# Redesigning a two-helix contact surface on a GCN5-related N-acetyltransferase

The target was a bacterial GCN5-related N-acetyltransferase, possibly a single domain of the full protein.

Target sequence: MEIRTLKEEEFSKLLSKLCSIYMEAYKELPNYGYQNKSETKRYLKWLYGGDPEGFLVAFKDSEPIGFISCHSNWWDSKLEKVVGEIHEFVVSPSFQGKGIGSKLFEESIKYLRNKGRNTVGLWVGEESDKARRFYEKRGFRYAGNWGKWRRMIKEYEID

Starting binder sequence: GKFSEEEREKLMIILGKRSYKYTKDILPDLDEIELARIFNQLFDEVEDELLNKPGFYEENTEEEIIEKFEKRFKKKLEEFIEEEENQ

Structure prediction before any mutation:
Amino acid sequence: MEIRTLKEEEFSKLLSKLCSIYMEAYKELPNYGYQNKSETKRYLKWLYGGDPEGFLVAFKDSEPIGFISCHSNWWDSKLEKVVGEIHEFVVSPSFQGKGIGSKLFEESIKYLRNKGRNTVGLWVGEESDKARRFYEKRGFRYAGNWGKWRRMIKEYEID
Amino acid sequence: GKFSEEEREKLMIILGKRSYKYTKDILPDLDEIELARIFNQLFDEVEDELLNKPGFYEENTEEEIIEKFEKRFKKKLEEFIEEEENQ
């Protein structure tokens, strides 16, 4: 298994496969993910375009099996400061439970910390108990909500 | 430089607070997540166009930087809204 970023040409070639991973992961959570391919492609292009180095893909046998997308220069209006923001984090359902998600997450935190971010934030759906527990286990804490979304934040120690 | 790293960070907080408030005032009914996405896209663009230019911090006072940034940001937001209305 390999985790790496994508060059722009490679992202374009893999976009359809990445969309399939996303849509399958959200199949049982339709209120929290785009349900058509056109919207999903637009969303993934936005994710990649905002921080290509923060778009990390896990590969098995040269096939993408999951990804995490974060932006290292994200203004948080409630904290009134720049944070590292994790926007999307999916692992293909057939590859879940094998530590792939943990490795993707660790690499994203490494990336954000290397960019000088001591605060990392994300939104998780209120009905996404598996995701919420994943983040709580890693020290993220509840920091408010908006609609069906829960804000979770972790403060990392300053170097 | 004329602005220490600490002074630049404080300036970014000022710019962020003022620009975010303006964005929310202009788009008051937009959901918070979408508002944040729009704001961050435009804020990054203005930062690149002005603050990342060589010499910008040396050629301007704090007050001038705030004024120029806000003017450019407001224009970017107006252009964004016009593009969305033409969709």

Every structure and every binding effect described here was computed, not measured, so experiments could give a different picture.

## Where helix 2 begins and where helix 1 passes Trp75

The first step placed serine in place of Glu32, at the beginning of the binder's helix 2. In the starting design, Glu32 formed a salt bridge with the target's Lys78 and lay against the target's Trp146. The serine version underperformed the starting design in silico, so Glu32 was kept. The model could not place Ser32 reliably against the target. A likely reason is charge: serine is short and neutral, and cannot replace a salt bridge to a lysine.

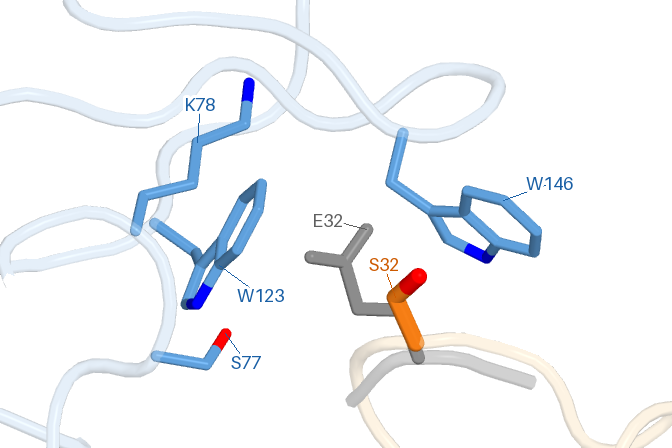
Serine (orange) in place of Glu32 (gray) on the binder, with the target's Ser77, Lys78, Trp123 and Trp146 in blue. Dashes in these pictures mark polar contacts in a single prediction; the text goes by what most predictions agree on, which may be fewer bonds.

The second step moved to the binder's helix 1, with tyrosine in place of Gly16. Glycine has no side chain, and at this position it made only slight contact with the target's Trp75. With tyrosine, predicted affinity increased greatly, and the change was carried forward. Tyr16 rested on the target's Trp75 and Val82, and the binder's Ile13 now also touched Trp75. Some contacts elsewhere disappeared from the model: Ile33 with Trp146, Asn40 with Trp75, and the hydrogen bond from Glu47 to Asn73. The gain probably reflects the new aromatic ring, which gave a bare stretch of helix something to set against a tryptophan.

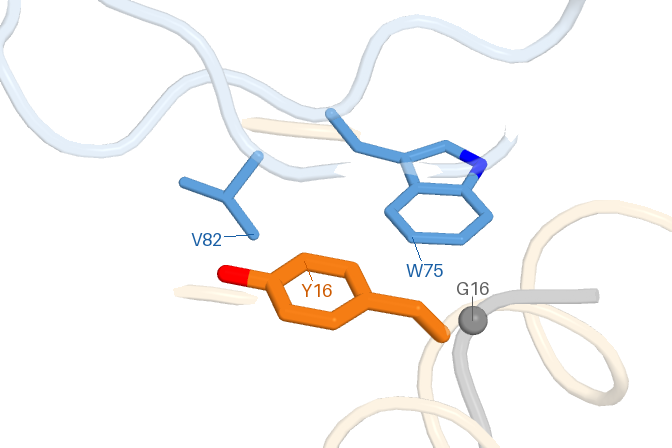
Tyrosine in place of Gly16 on the binder, shown with the target's Trp75 and Val82.

## Helix 2 over Trp46 and Trp74, and helix 1 beside Glu80

Histidine in place of Arg37 was the next change, in the binder's helix 2. In the best design so far, Arg37 lay across three aromatic residues of the target: Tyr43, Trp46 and Trp74. Predicted binding was weaker with histidine, and the arginine stayed. His37 still reached Trp46 and Trp74 but no longer touched Tyr43, while Ile33 regained its contact with Trp146. Histidine is shorter than arginine and less likely to carry a positive charge, which may explain the loss.

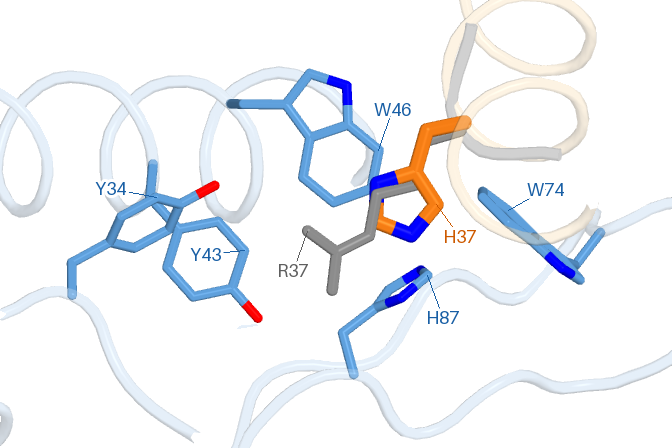
Histidine in place of Arg37 on the binder, shown with the target's Tyr34, Tyr43, Trp46, Trp74 and His87.

One position earlier in helix 2, the following step tested serine in place of Ala36. The alanine only grazed the target's Trp74. Predicted binding was essentially unchanged, and alanine was retained. Ser36 made similarly light contact with Trp74 and Trp75. The two side chains are close in size, so a small effect is unsurprising.

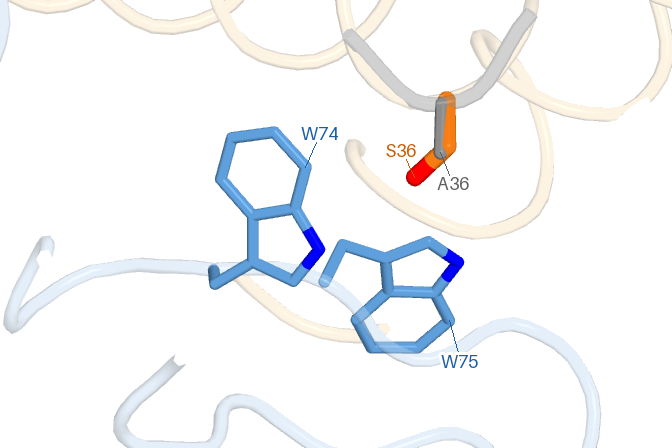
Serine in place of Ala36 on the binder, shown with the target's Trp74 and Trp75.

Attention then returned to helix 1, with glutamate in place of Lys17. The lysine lay along the target's Trp75 and formed a salt bridge with the target's Glu80. This change brought a large predicted loss and was dropped. Glu17 kept its contact with Trp75 but put a second negative charge close to Glu80. Repulsion where there had been attraction is the probable cause.

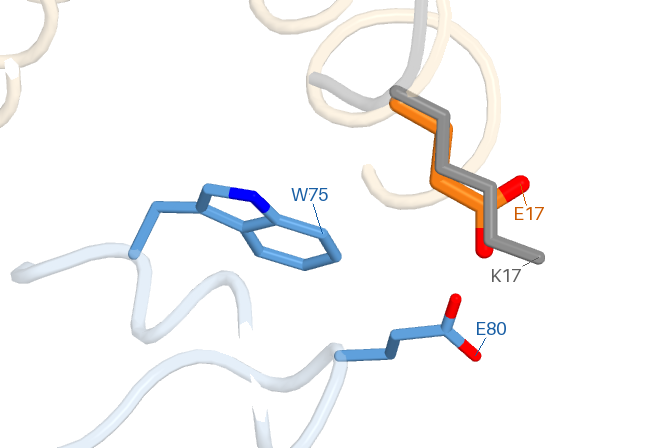
Glutamate in place of Lys17 on the binder, shown with the target's Trp75 and Glu80.

Position 36 was then revisited, this time with valine in place of Ala36, which still made only light contact with Trp74. The valine design did far worse in silico than the best design so far, and alanine again remained. This was not evident from the contacts: Val36 sat more firmly against Trp74, and Ile33 touched Trp146 once more. Since the similarly small serine had been tolerated, valine's extra bulk may be what this position cannot accommodate, though the model showed no clash to confirm it.

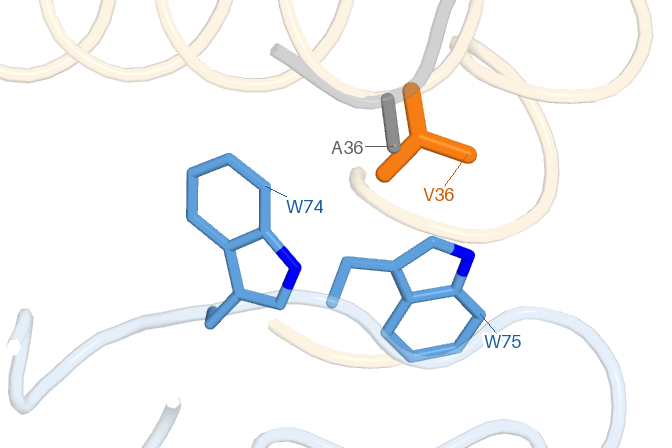
Valine in place of Ala36 on the binder, shown with the target's Trp74 and Trp75.

## Both helices around Trp75, Trp46 and Trp123

The next step put methionine in place of Tyr16, the helix 1 residue introduced earlier, which rested on the target's Trp75 and Val82. Predicted affinity decreased sharply, so the tyrosine was kept. Met16 touched the same two target residues, and the binder's Glu9 even gained a salt bridge with the target's Arg117. Methionine is greasy and of fair size but has no ring, so the aromatic character of tyrosine seems to matter here beyond simply filling space.

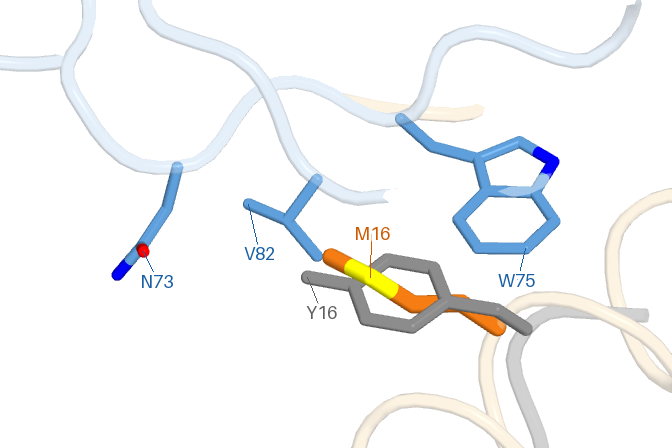
Methionine in place of Tyr16 on the binder, shown with the target's Asn73, Trp75 and Val82.

In helix 2, threonine in place of Gln41 came next. The glutamine formed a hydrogen bond with the target's Trp46. The threonine version outperformed the best design so far in silico, by a clear but not dramatic margin, and was carried forward. Thr41 kept a hydrogen bond to Trp46, and Tyr16 gained one to the target's Asn73. Threonine may serve because it is a smaller side chain that is still polar, but the contacts do not settle where the gain came from.

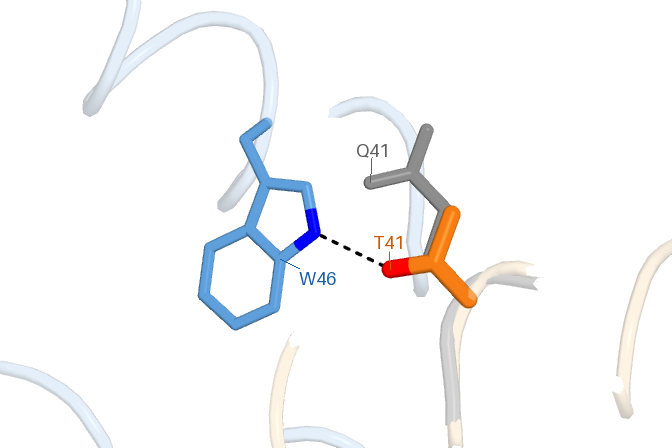
Threonine in place of Gln41 on the binder, shown with the target's Trp46.

A subtler change followed in the same helix: leucine in place of Ile33. The isoleucine was set against two target tryptophans, Trp123 and Trp149. Leucine gave a predicted loss, and isoleucine stayed. Leu33 met the same two tryptophans, although the hydrogen bond between Tyr16 and Asn73 was no longer seen. The two side chains have the same size and greasiness but branch at different points, so shape may be the difference; the contacts at this position do not show why.

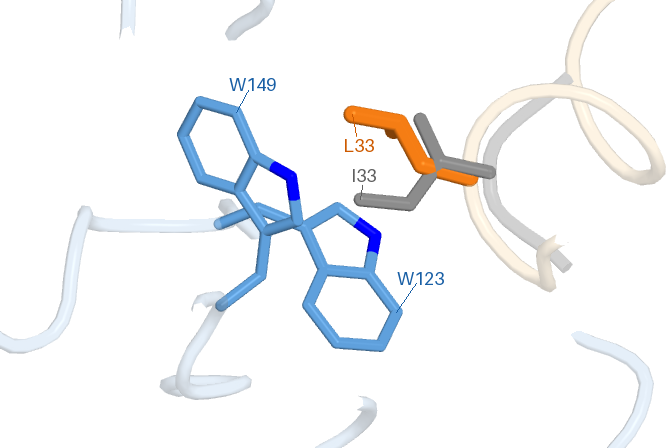
Leucine in place of Ile33 on the binder, shown with the target's Trp123 and Trp149.

On helix 1, the next step placed lysine in place of Ile13, which lay against the target's Trp75. Predicted binding held level, and isoleucine was retained. Lys13 came only lightly near Trp75 and Glu80, and Tyr20 lost its contact with Trp75. The attraction between lysine and the negative Glu80 may have made up for the weaker greasy contact, though this is tentative.

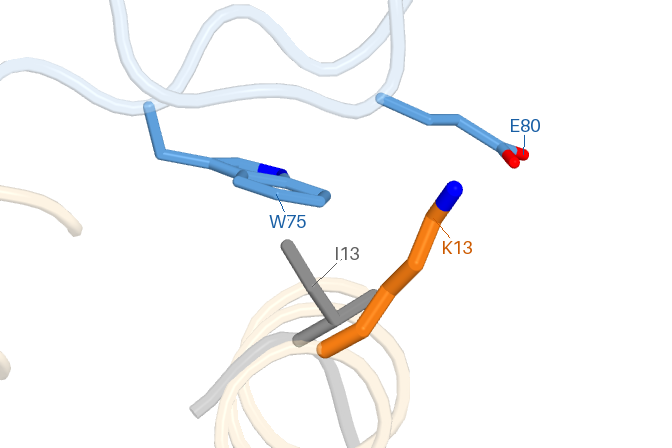
Lysine in place of Ile13 on the binder, shown with the target's Trp75 and Glu80.

Proline in place of Asn40 was tried next, in helix 2. The asparagine touched the target's Trp74 and Trp75, and its side chain formed a hydrogen bond with the backbone of Trp75. The proline design fell far behind the best design so far in silico, and asparagine stayed. The model gave no dependable placement for Pro40. Proline lacks the polar side chain needed for that hydrogen bond and tends to disrupt helices; either could account for the loss.

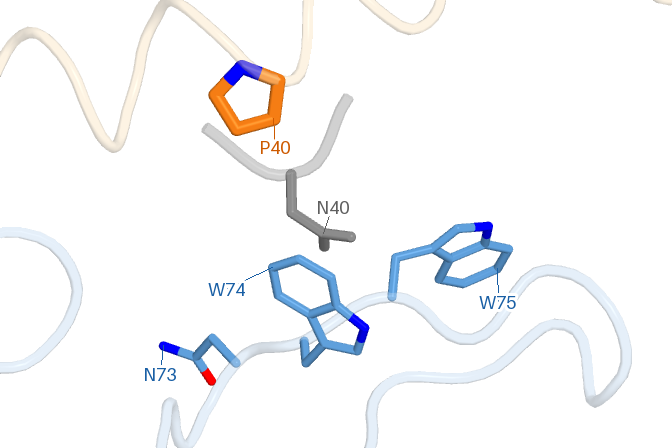
Proline in place of Asn40 on the binder, shown with the target's Asn73, Trp74 and Trp75.

The next change was arginine in place of Tyr20, on helix 1. The tyrosine touched the target's Trp75 and Ser77 and formed a hydrogen bond with Ser77. Predicted binding was much weaker with arginine, so the tyrosine remained. Arg20 preserved both the contact and the hydrogen bond with Ser77 but left Trp75 uncovered. Losing an aromatic ring beside that tryptophan is the most likely explanation.

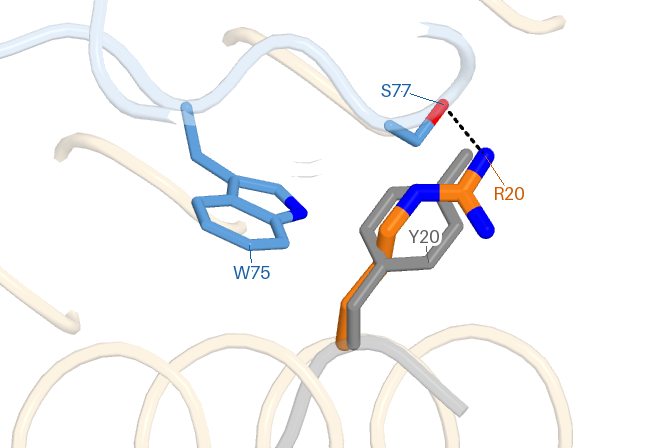
Arginine in place of Tyr20 on the binder, shown with the target's Trp75 and Ser77.

## The loop at Tyr57, Asn73 and the ends of the contact surface

Glutamate in place of Tyr57 tested a loop of the binder. Tyr57 had no lasting contact with the target. The change made no real difference to predicted affinity, and the tyrosine was left in place. Glu57 likewise met nothing on the target, although Ile13 lost its contact with Trp75 in this model. A residue so far from the target would be expected to have little direct influence.

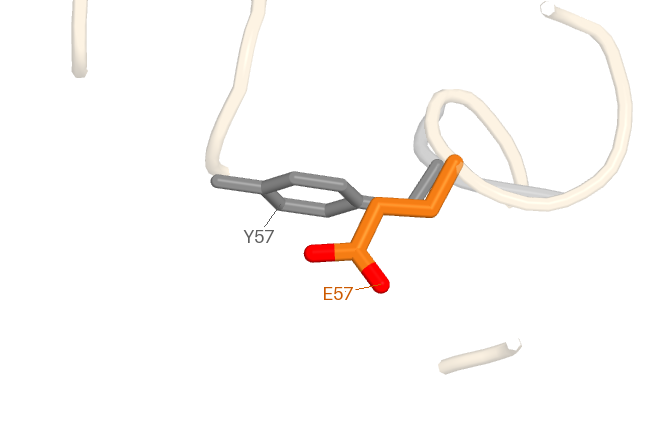
Glutamate in place of Tyr57 on the binder, with no target residue close enough to be drawn.

The following step returned to helix 2, with methionine in place of Asp44, which only brushed the target's Asn73. Predicted binding stayed about the same, and aspartate was kept. Met44 settled against the target's Gly50, while Tyr16 lost its hydrogen bond to Asn73. Such a light original contact probably left little to lose.

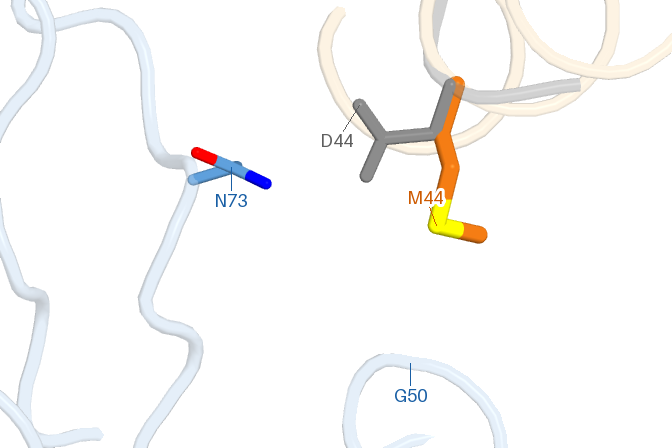
Methionine in place of Asp44 on the binder, shown with the target's Gly50 and Asn73.

Position 37 was then tested again, with lysine in place of Arg37, which lay against the target's Trp46 and Trp74. The two versions were close to equal in silico, and the arginine remained. Lys37 covered the same two tryptophans, while the hydrogen bond between Tyr16 and Asn73 was again absent. Lysine shares arginine's length and positive charge, which histidine does not reliably offer.

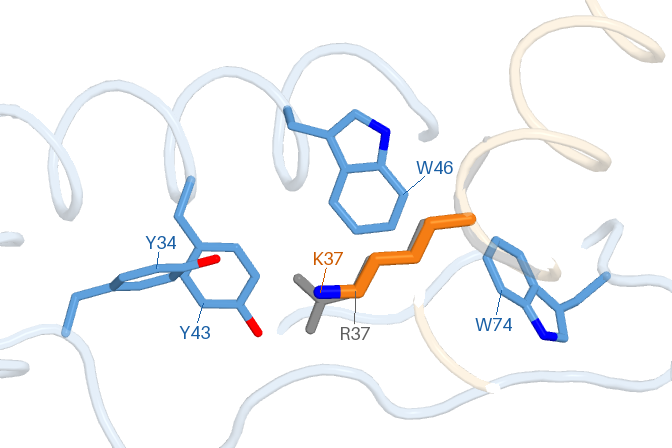
Lysine in place of Arg37 on the binder, shown with the target's Tyr34, Tyr43, Trp46 and Trp74.

The last step put lysine in place of Glu9, on helix 1, where the glutamate had no steady contact with the target. Predicted affinity did not shift noticeably, and the glutamate was kept. Lys9 found no steady partner either, so even a reversal of charge appears to count for little at this position.

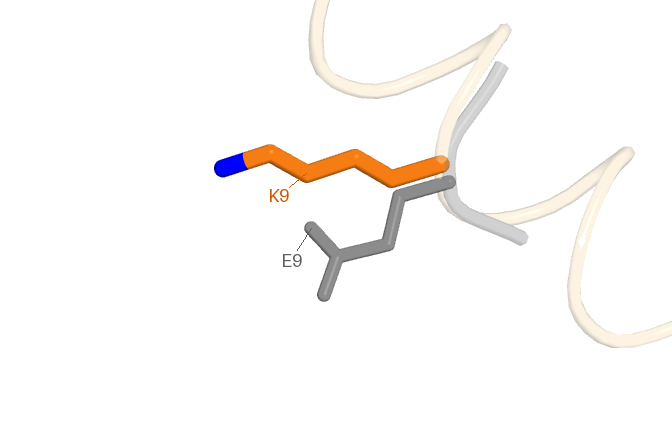
Lysine in place of Glu9 on the binder, with no target residue close enough to be drawn.

The best design overall was therefore the one carrying tyrosine at position 16 and threonine at position 41, with predicted binding far stronger than that of the starting design.

Final binder sequence: GKFSEEEREKLMIILYKRSYKYTKDILPDLDEIELARIFNTLFDEVEDELLNKPGFYEENTEEEIIEKFEKRFKKKLEEFIEEEENQ

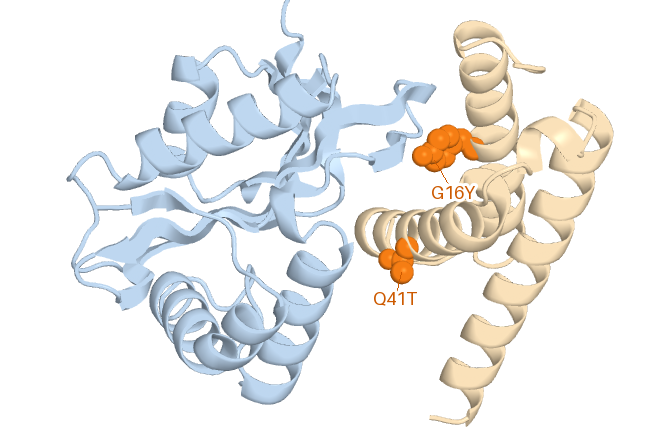
The whole final complex, with the target in pale blue, the binder in pale orange, and the side chains that differ from the start as orange spheres.

## What this target wants from a binder

The target presents a surface rich in tryptophan, edged by a few charged and polar residues, and the predictions favor a binder that answers each part with a matching side chain. Around Trp75, helix 1 does best with aromatic residues: tyrosine at position 16 was favored over both glycine and methionine, and tyrosine at position 20 over arginine. Between them, position 17 calls for a positive charge facing Glu80, and a negative one there is to be avoided.

On helix 2, position 40 favors asparagine, which can bond to the backbone of Trp75, and proline should be kept out. Position 37 favors a long, positively charged side chain over Trp46 and Trp74; arginine and lysine look interchangeable, histidine weaker. Position 36 should stay small, as alanine or serine. Position 33 prefers isoleucine to leucine against Trp123 and Trp149, for reasons the contacts leave open. At position 41, threonine is favored over glutamine, again without a clear cause.

Glutamate is preferred to serine at position 32, but its salt bridge to Lys78 is absent from the final model, where it only lies against Trp146, so the role of charge there is less certain. Positions 9, 13, 44 and 57 tolerated the single change tried at each, which makes them reasonable places to adjust other properties. Asp31, Phe39 and Glu47 also touch the target in the final model, but they were never varied, so their importance remains open.